# A nanobody against the methionine-rich face of an SCP2 domain

The most distinctive residue of this site was a methionine, set in a short helix crowded with other methionines and touched by two different binder loops. It belonged to the target, an SCP2 sterol-binding domain-containing protein from Gammaproteobacteria. Every structure and binding outcome here came from computation, not experiment.

Target sequence: MSADEIIEQLKSKFNPEAAQGKDLTFQFMIEGYQNYSLKVKDGTCVIVEGVVNDADVTLSMDKQDFKAMLNKELNAMMALMTGKLRIDGNPLLAMQLSQLFSI

Starting nanobody: EVQLLESGGGLVQPGGSLRLSCAASGRTFSIGMIGWFRQAPGKGREFVATIVWLRGTTYYGDSVKGRFTISRDNSKNTAYLQMNSLRAEDTAVYYCAAASADSDYDFFFLEYKYWGQGTQVTVSS

Predicted starting complex, target first:
């Protein structure tokens, strides 16, 4: 799955109503792939390639695990328990991804 | 099912310490994380701390970083919250909660399914 396909999948699943009143920045650090940030504010979502300095939470994993999570072969709890997903910041903020995106 | 039983709450002076315990029973093999939340009168529920059960990784809310420590004892299926340098704003009912290691799967779905009944912590001069 290419980077453009992953970004388009995230954009197509975004729920603007769930994002009302939000102001959150999620940083994805994906080893062997593209790093990107996800800015969610007041019903909008912007995806930017690279690393930002002011993310509210950073999620780190490798490319293979990222694909497995998107394909529903690996869930976040399993990934945390096995060390495949590392969160820097408040993990409850990462929970909002499931509310913001229908993945 | 998992059942959670909190203990260790009470009255303490500012600057003091308390240690809360959360004993889990039932299907404890299915626990993915145990955490602590608190609710002060007239306020919403606030995240305090959580520990990933298998790896021991810990996370803290900003208001308690450096003062509170979460730990676990796998052999007793018990999580602990050590609260030091307590302040009046730490006064609340503290709830233990557990998130399942269940393999149901939405991307990043993470839910604390099991909750204790709460234990009162009062910090008063």
């Amino acid at each position: 799955m290419s980077a453009d396909e992953i970004i388009e999948q995230l954009k197509s699943k975004f729920n603007p109503e769930a994002a009302q009143g939000k102001d959150l920045t999620f940083q994805f650090m994906i080893e062997g792939y593209q790093n990107y940030s996800l800015k969610v504010k007041d019903g909008t979502c912007v995806i930017v390639e690279g690393v930002v300095n002011d993310a509210d939470v950073t999620l780190s994993m490798d490319k293979q695990d990222f694909k497995a999570m998107l394909n529903k072969e690996l869930n976040a709890m399993m990934a945390l328990m096995t060390g495949k997903l590392r969160i820097d910041g408040n993990p409850l903020l990462a929970m909002q991804l499931s509310q913001l995106f229908s993945i | 099912e998992v059942q959670l039983l909190e203990s260790g709450g009470g009255l303490v002076q500012p600057g003091g310490s308390l240690r809360l315990s959360c004993a889990a029973s039932g299907r404890t093999f299915s626990i993915g994380m145990i955490g602590w939340f608190r609710q002060a009168p007239g306020k919403g529920r606030e995240f305090v701390a959580t520990i990933v059960w298998l790896r021991g990784t810990t996370y803290y809310g900003d208001s308690v970083k450096g003062r509170f420590t979460i730990s676990r004892d796998n052999s007793k299926n018990t999580a602990y919250l050590q609260m030091n340098s307590l302040r009046a704003e730490d006064t609340a009912v503290y709830y233990c909660a557990a998130a399942s290691a269940d393999s149901d799967y939405d991307f990043f779905f993470l839910e604390y399914k099991y909750w204790g009944q709460g234990t009162q912590v009062t910090v008063s001069s």

Numbering ran sequentially along each chain, without an antibody scheme. That methionine was target M77, which met binder M33 in CDR1 and L110 in CDR3. The binder's CDR2 lay against target M81, its framework residues F37 and F47 covered target L92, and its CDR3 residues F107 and F108 met a hydrophobic patch around target M69. A script chose the replacements, and each mutant was built on and compared with the template, the best design up to that point.

## The hydrophobic patch and its surroundings

The F107->P mutant was predicted to bind less strongly than the starting design. Binder F107 had rested against target F66, M69, L70 and I103, whereas the proline mutant could not be placed reliably on the target. Proline removes the aromatic ring and restricts the backbone, and either might have mattered. The template stayed unchanged.

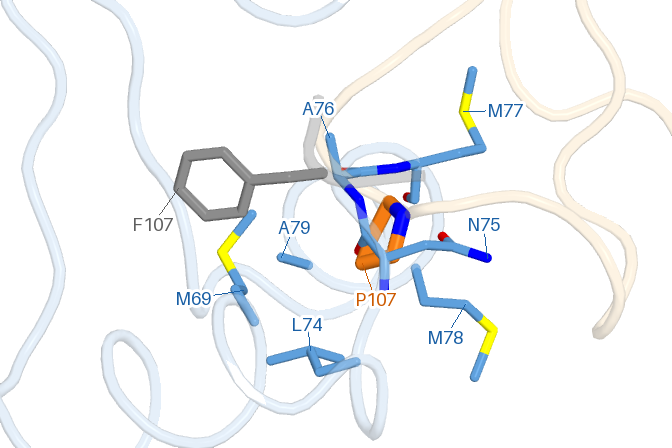
F107->P laid onto the earlier pose near target M69, N75 and A76, with the old side chain gray, the new one orange and target residues blue. In every panel, a dashed line is a polar contact in that particular model; some don't hold up in repeat predictions, and the text doesn't count them.

With Y59->W + F107->W, the binder ranked above the template in predicted binding. In CDR2, W59 kept the tyrosine's contacts with target I87 and P91, including a hydrogen bond to the I87 backbone, and also reached target L80. In CDR3, W107 still touched target F66, M69 and L70 but no longer I103. Larger rings plausibly suited these nonpolar surfaces, although this mutant could not apportion the credit. Both tryptophans were carried forward.

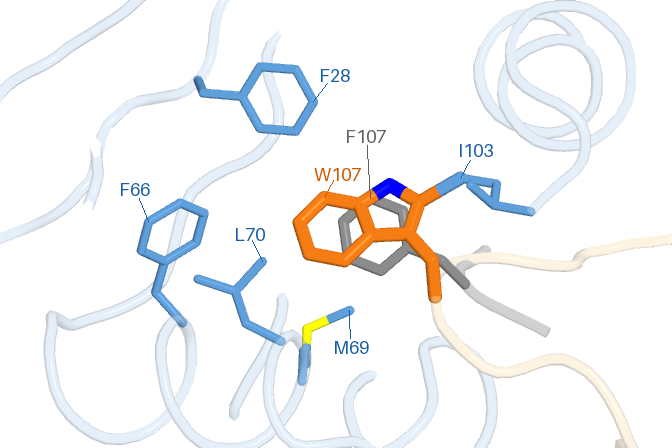
F107->W beside target F28, F66, M69, L70 and I103.

Engineered into the template, S100->A + Y112->W was predicted to leave binding about the same. CDR3 position 100 only grazed target M77 with either side chain, and W112 lay on target L92 and M95 as the tyrosine had. The pose shifted, bringing binder R55 against the like-charged target R86 and W59 against target G89, while some packing on target L92 and M81 disappeared. Neither replacement was kept.

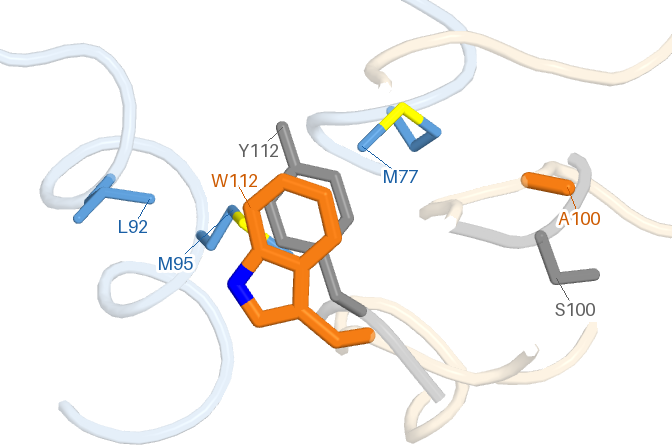
S100->A + Y112->W with target M77, L92 and M95.

Under F108->R, the predicted affinity fell sharply. Binder F108, in CDR3, had been touching target A76 and L97, and with arginine no dependable pose emerged. A charged group is costly to bury among nonpolar side chains, which was the likely difficulty. The phenylalanine stayed.

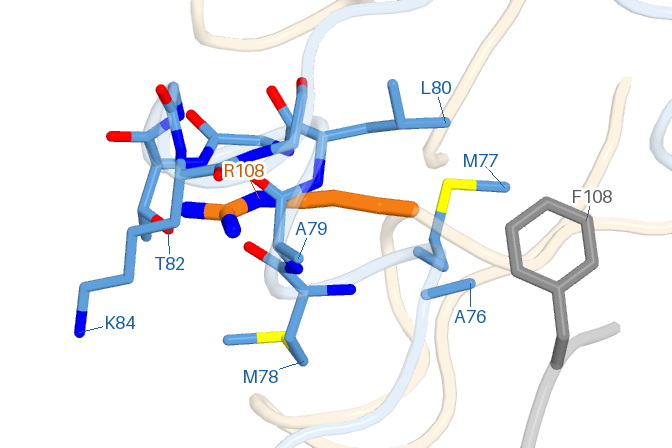
F108->R laid onto the earlier pose, beside the target stretch from A76 to L85.

## The methionine helix and the CDR2 edge

For mutant L110->M, modelled target binding was enhanced. The CDR3 leucine had touched target M77 and M95, and methionine kept both while extending to target A76 and L80. Binder W107 also gained contact with target L10 and L97. A longer, unbranched side chain may have fitted more closely between the target's helices. This mutant became the template.

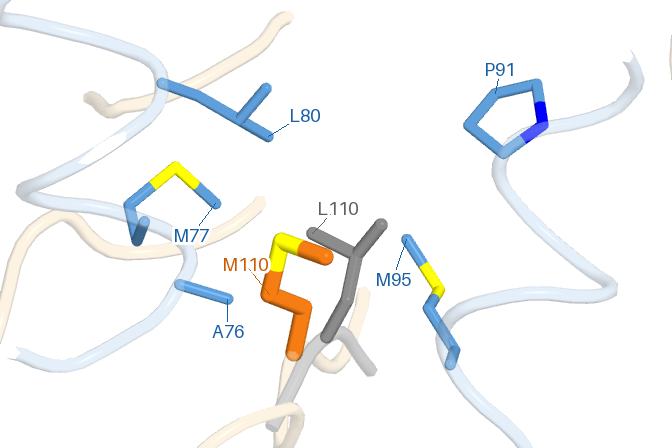
L110->M among target A76, M77, L80, P91 and M95.

A101->K + W107->Y was expected to make the binder far less potent at binding the target. Binder A101, in CDR3, had sat against target M81, but lysine found no stable partner. W107 had nestled among target L10, M69, L70, L97 and I103, with a backbone hydrogen bond to target A76, while Y107 merely brushed target T44 in a different pose. Either the new charge or the smaller, hydroxyl-bearing ring could have been responsible, and both were discarded.

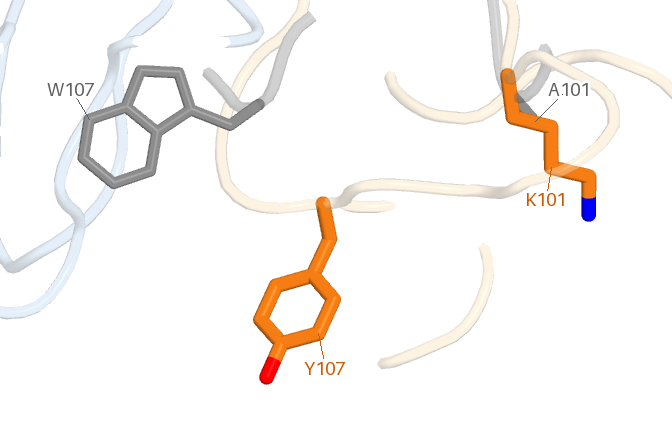
A101->K + W107->Y, with the old binder laid onto the new pose and no target residue near enough to draw.

The R55->I mutant was predicted to bind less strongly than the template. Binder R55, in CDR2, had stretched along target M81, T82 and G83, from the end of the helix into the next loop. Isoleucine reached only M81, suggesting that length mattered more here than hydrophobicity. The replacement was dropped.

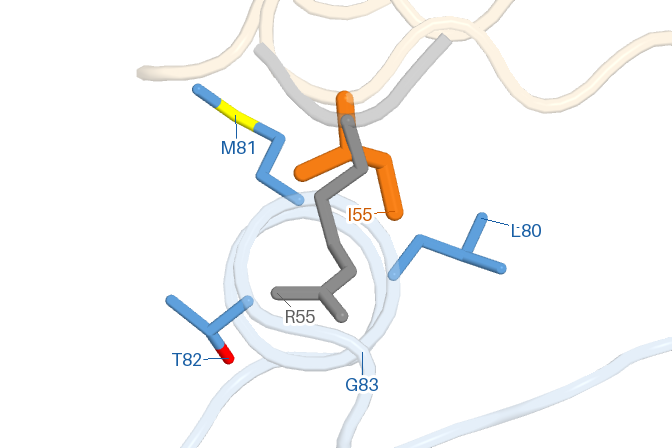
R55->I next to target L80, M81, T82 and G83.

With R55->T, the binder ranked far below the template in modelled binding. Threonine also held target M81 and lost T82 and G83, again consistent with a need for reach. It touched the same residue as isoleucine, so the contacts alone did not explain the larger penalty. Arginine was retained.

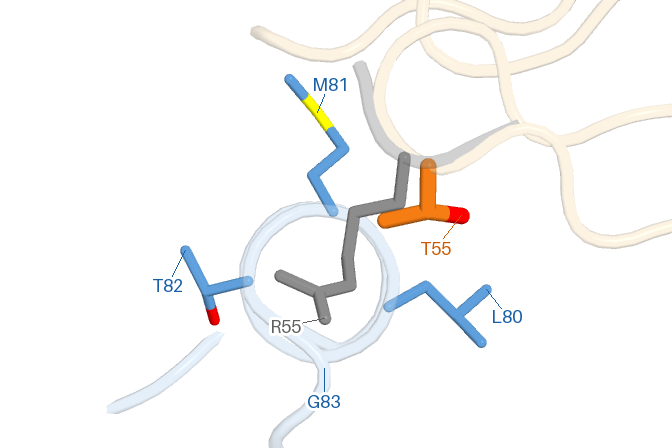
R55->T next to target L80, M81, T82 and G83.

## CDR3 from the rim to the core

Introduced into the template, S103->P + F109->Y tightened predicted binding. Binder P103 preserved the serine's backbone hydrogen bond to target N75, and position 109 skimmed target S98 both before and after. Elsewhere, binder Y105 gained a backbone hydrogen bond to target N75, while binder L54 left target M81 and binder D106 lost a salt bridge with target K72. Proline might have steadied the loop, but these contacts offered no clear explanation and neither replacement was tested alone. Both entered the template.

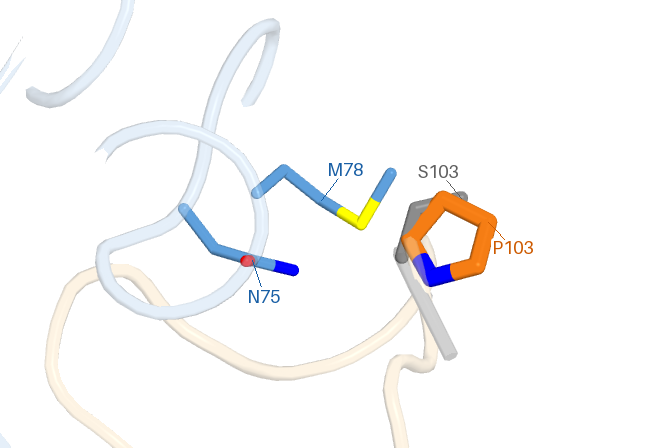
S103->P near target N75 and M78.

Under W107->F, the computed affinity dropped steeply. In this template, binder W107 touched target L10, M69, L70, L97, S98, F101 and I103, and hydrogen-bonded to the backbones of target L97 and F101. Phenylalanine kept the backbone link to target A76 but lost the contacts with L97, S98 and F101, hydrogen bonds included. Binder V52 and W59 also came away from target L80. This single replacement suggested that tryptophan supplied both useful bulk and a hydrogen-bond donor, its ring NH. W107 stayed.

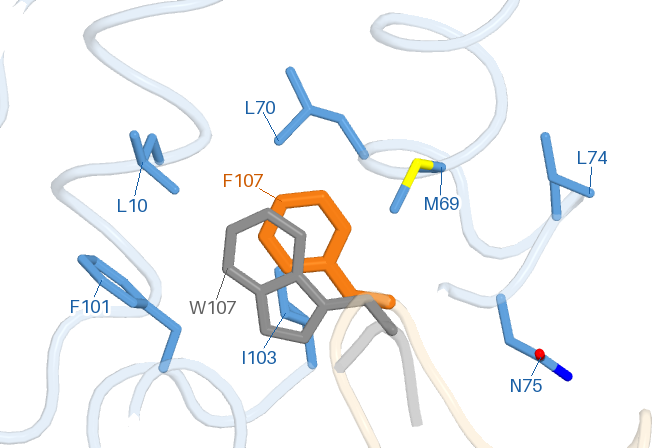
W107->F with target L10, M69, L70, F101 and I103.

In mutant A99->I, predicted target binding was improved. The CDR3 alanine had hardly reached target M77, whereas isoleucine packed against it, and binder W107 additionally met target F28. The larger aliphatic side chain probably filled spare room beside the methionine. I99 was carried forward.

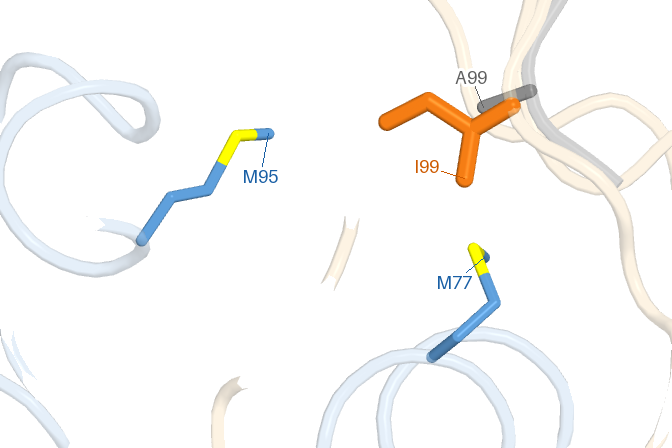
A99->I beside target M77 and M95.

A101->F + M110->F appeared, in the prediction, to render the binder much less potent at binding the target. Phenylalanine at binder position 101 added target M77 and M78 to the alanine's contact with M81, and F110 touched the same residues as the methionine. However, binder V52 and W59 lost target L80, and W107 lost target F28. One or both rigid rings may have propped the interface apart, so new local contacts did not mean a better overall fit. Neither was kept.

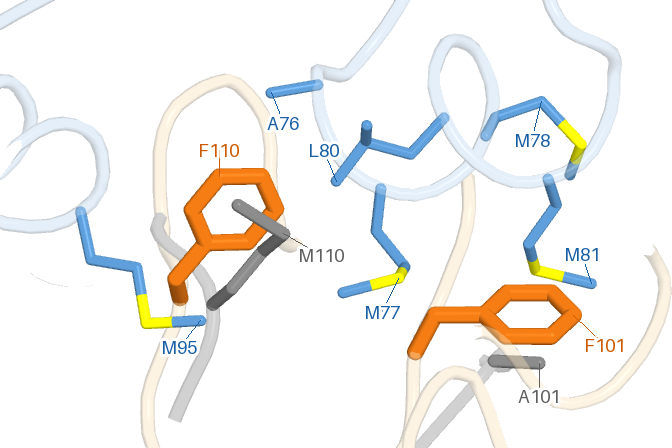
A101->F + M110->F among target A76, M77, M78, L80, M81 and M95.

## The aromatic positions of CDR2 and CDR3

The W59->Y + W107->F mutant was expected to bind far less strongly than the template. Back at the starting residues, binder Y59 held target I87 and P91 but lost L80. Binder F107 retained only target M69, L70 and I103, giving up the tryptophan's hydrogen bonds and its reach to L10, F28, L97 and F101. Because W107->F had already been costly alone, the share due to position 59 remained uncertain. Both tryptophans stayed.

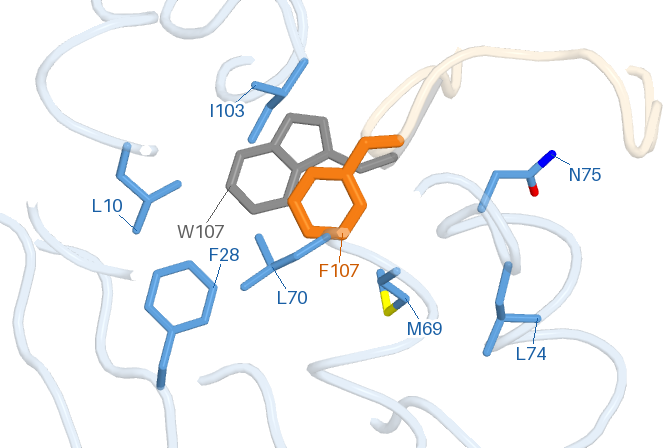
W107->F with target L10, F28, M69, L70 and I103.

With W107->F + F108->Y, the binder ranked far below the template in computed binding. Binder F108 had been enclosed by target F28, L59, M69, A76, L85, A94 and L97. Y108 instead lay against target K72 and made a backbone hydrogen bond to target S98, while F107 only grazed target N75 and I103. Both rings had left their hydrophobic seats, and the pair was rejected.

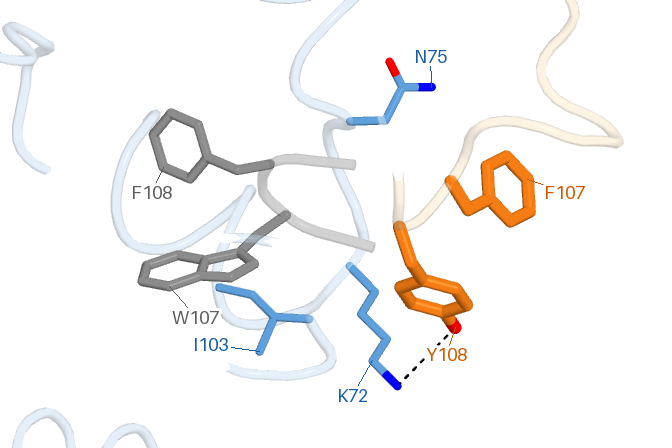
W107->F + F108->Y near target K72, N75 and I103, with the old binder laid onto the new pose.

Made alone in the template, F108->Y greatly loosened predicted binding. Tyrosine kept no persistent target contact in place of the phenylalanine's snug packing, and binder W107 lost target L10. The only chemical difference was a hydroxyl group, so the pocket probably lacked either room or a hydrogen-bond partner for it. F108 was retained.

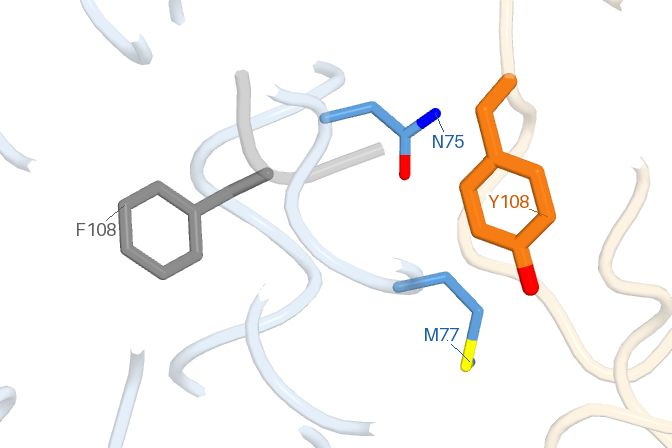
F108->Y near target N75 and M77, with the old binder laid onto the new pose.

Under D104->N + F108->Q, the expected affinity moved far downward. Binder D104, in CDR3, had made a backbone hydrogen bond to target N75, but asparagine held no lasting contact. Q108 only brushed target S98 and I103, and binder W107 lost target L10, F28 and M69. The result fitted a pocket that disfavored polar groups, although D104->N could also have contributed. The template was unchanged.

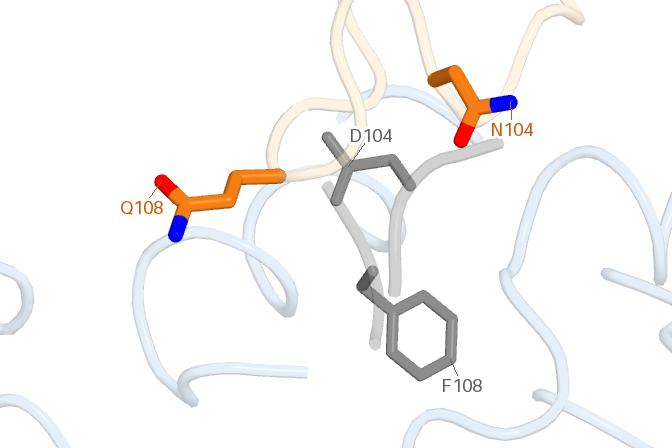
D104->N + F108->Q, with the old binder laid onto the new pose and no target residue near enough to draw.

## The whole interface

The best design overall was the A99->I mutant, which carried Y59->W + A99->I + S103->P + F107->W + F109->Y + L110->M relative to the start. It was predicted to bind far better than the starting nanobody, with a confidently modelled interface.

Final nanobody: EVQLLESGGGLVQPGGSLRLSCAASGRTFSIGMIGWFRQAPGKGREFVATIVWLRGTTWYGDSVKGRFTISRDNSKNTAYLQMNSLRAEDTAVYYCAAISADPDYDWFYMEYKYWGQGTQVTVSS

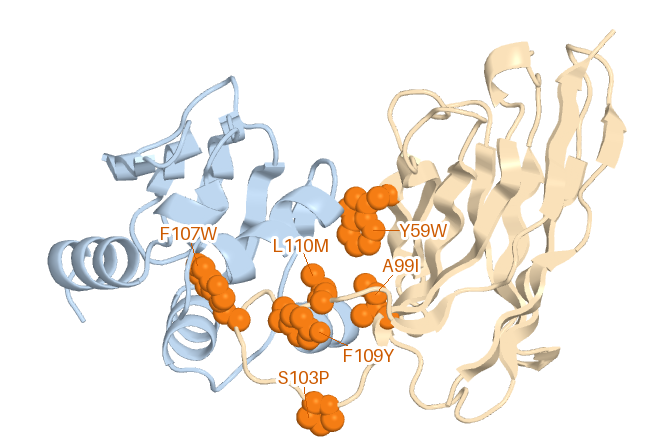
The final complex, with the target pale blue, the binder pale orange and the side chains that differ from the start as orange spheres.

The predictions favored a binder anchored by two neighboring CDR3 aromatics. Position 107 did best as tryptophan, spanning target L10, F28, M69 and L70 and hydrogen-bonding to the target F101 backbone. Position 108 did best as phenylalanine, in the pocket lined by target L59, L85, A94 and L97. Around target M77, the models preferred a branched aliphatic side chain at binder position 99 and a flexible methionine at 110.

At the edges, they favored a long arginine at binder position 55, reaching target T82 and G83. Binder W59, P103 and Y109 accompanied predicted gains but were never isolated, while framework F37 and F47 covered target L92 and the CDR3 backbone bonded to target N75.

The predictions argued against polar or charged groups at binder position 108, smaller residues at 107 and short branched ones at 55. Less certainly, because those replacements came in pairs, they also argued against lysine or phenylalanine at 101 and a rigid ring at 110.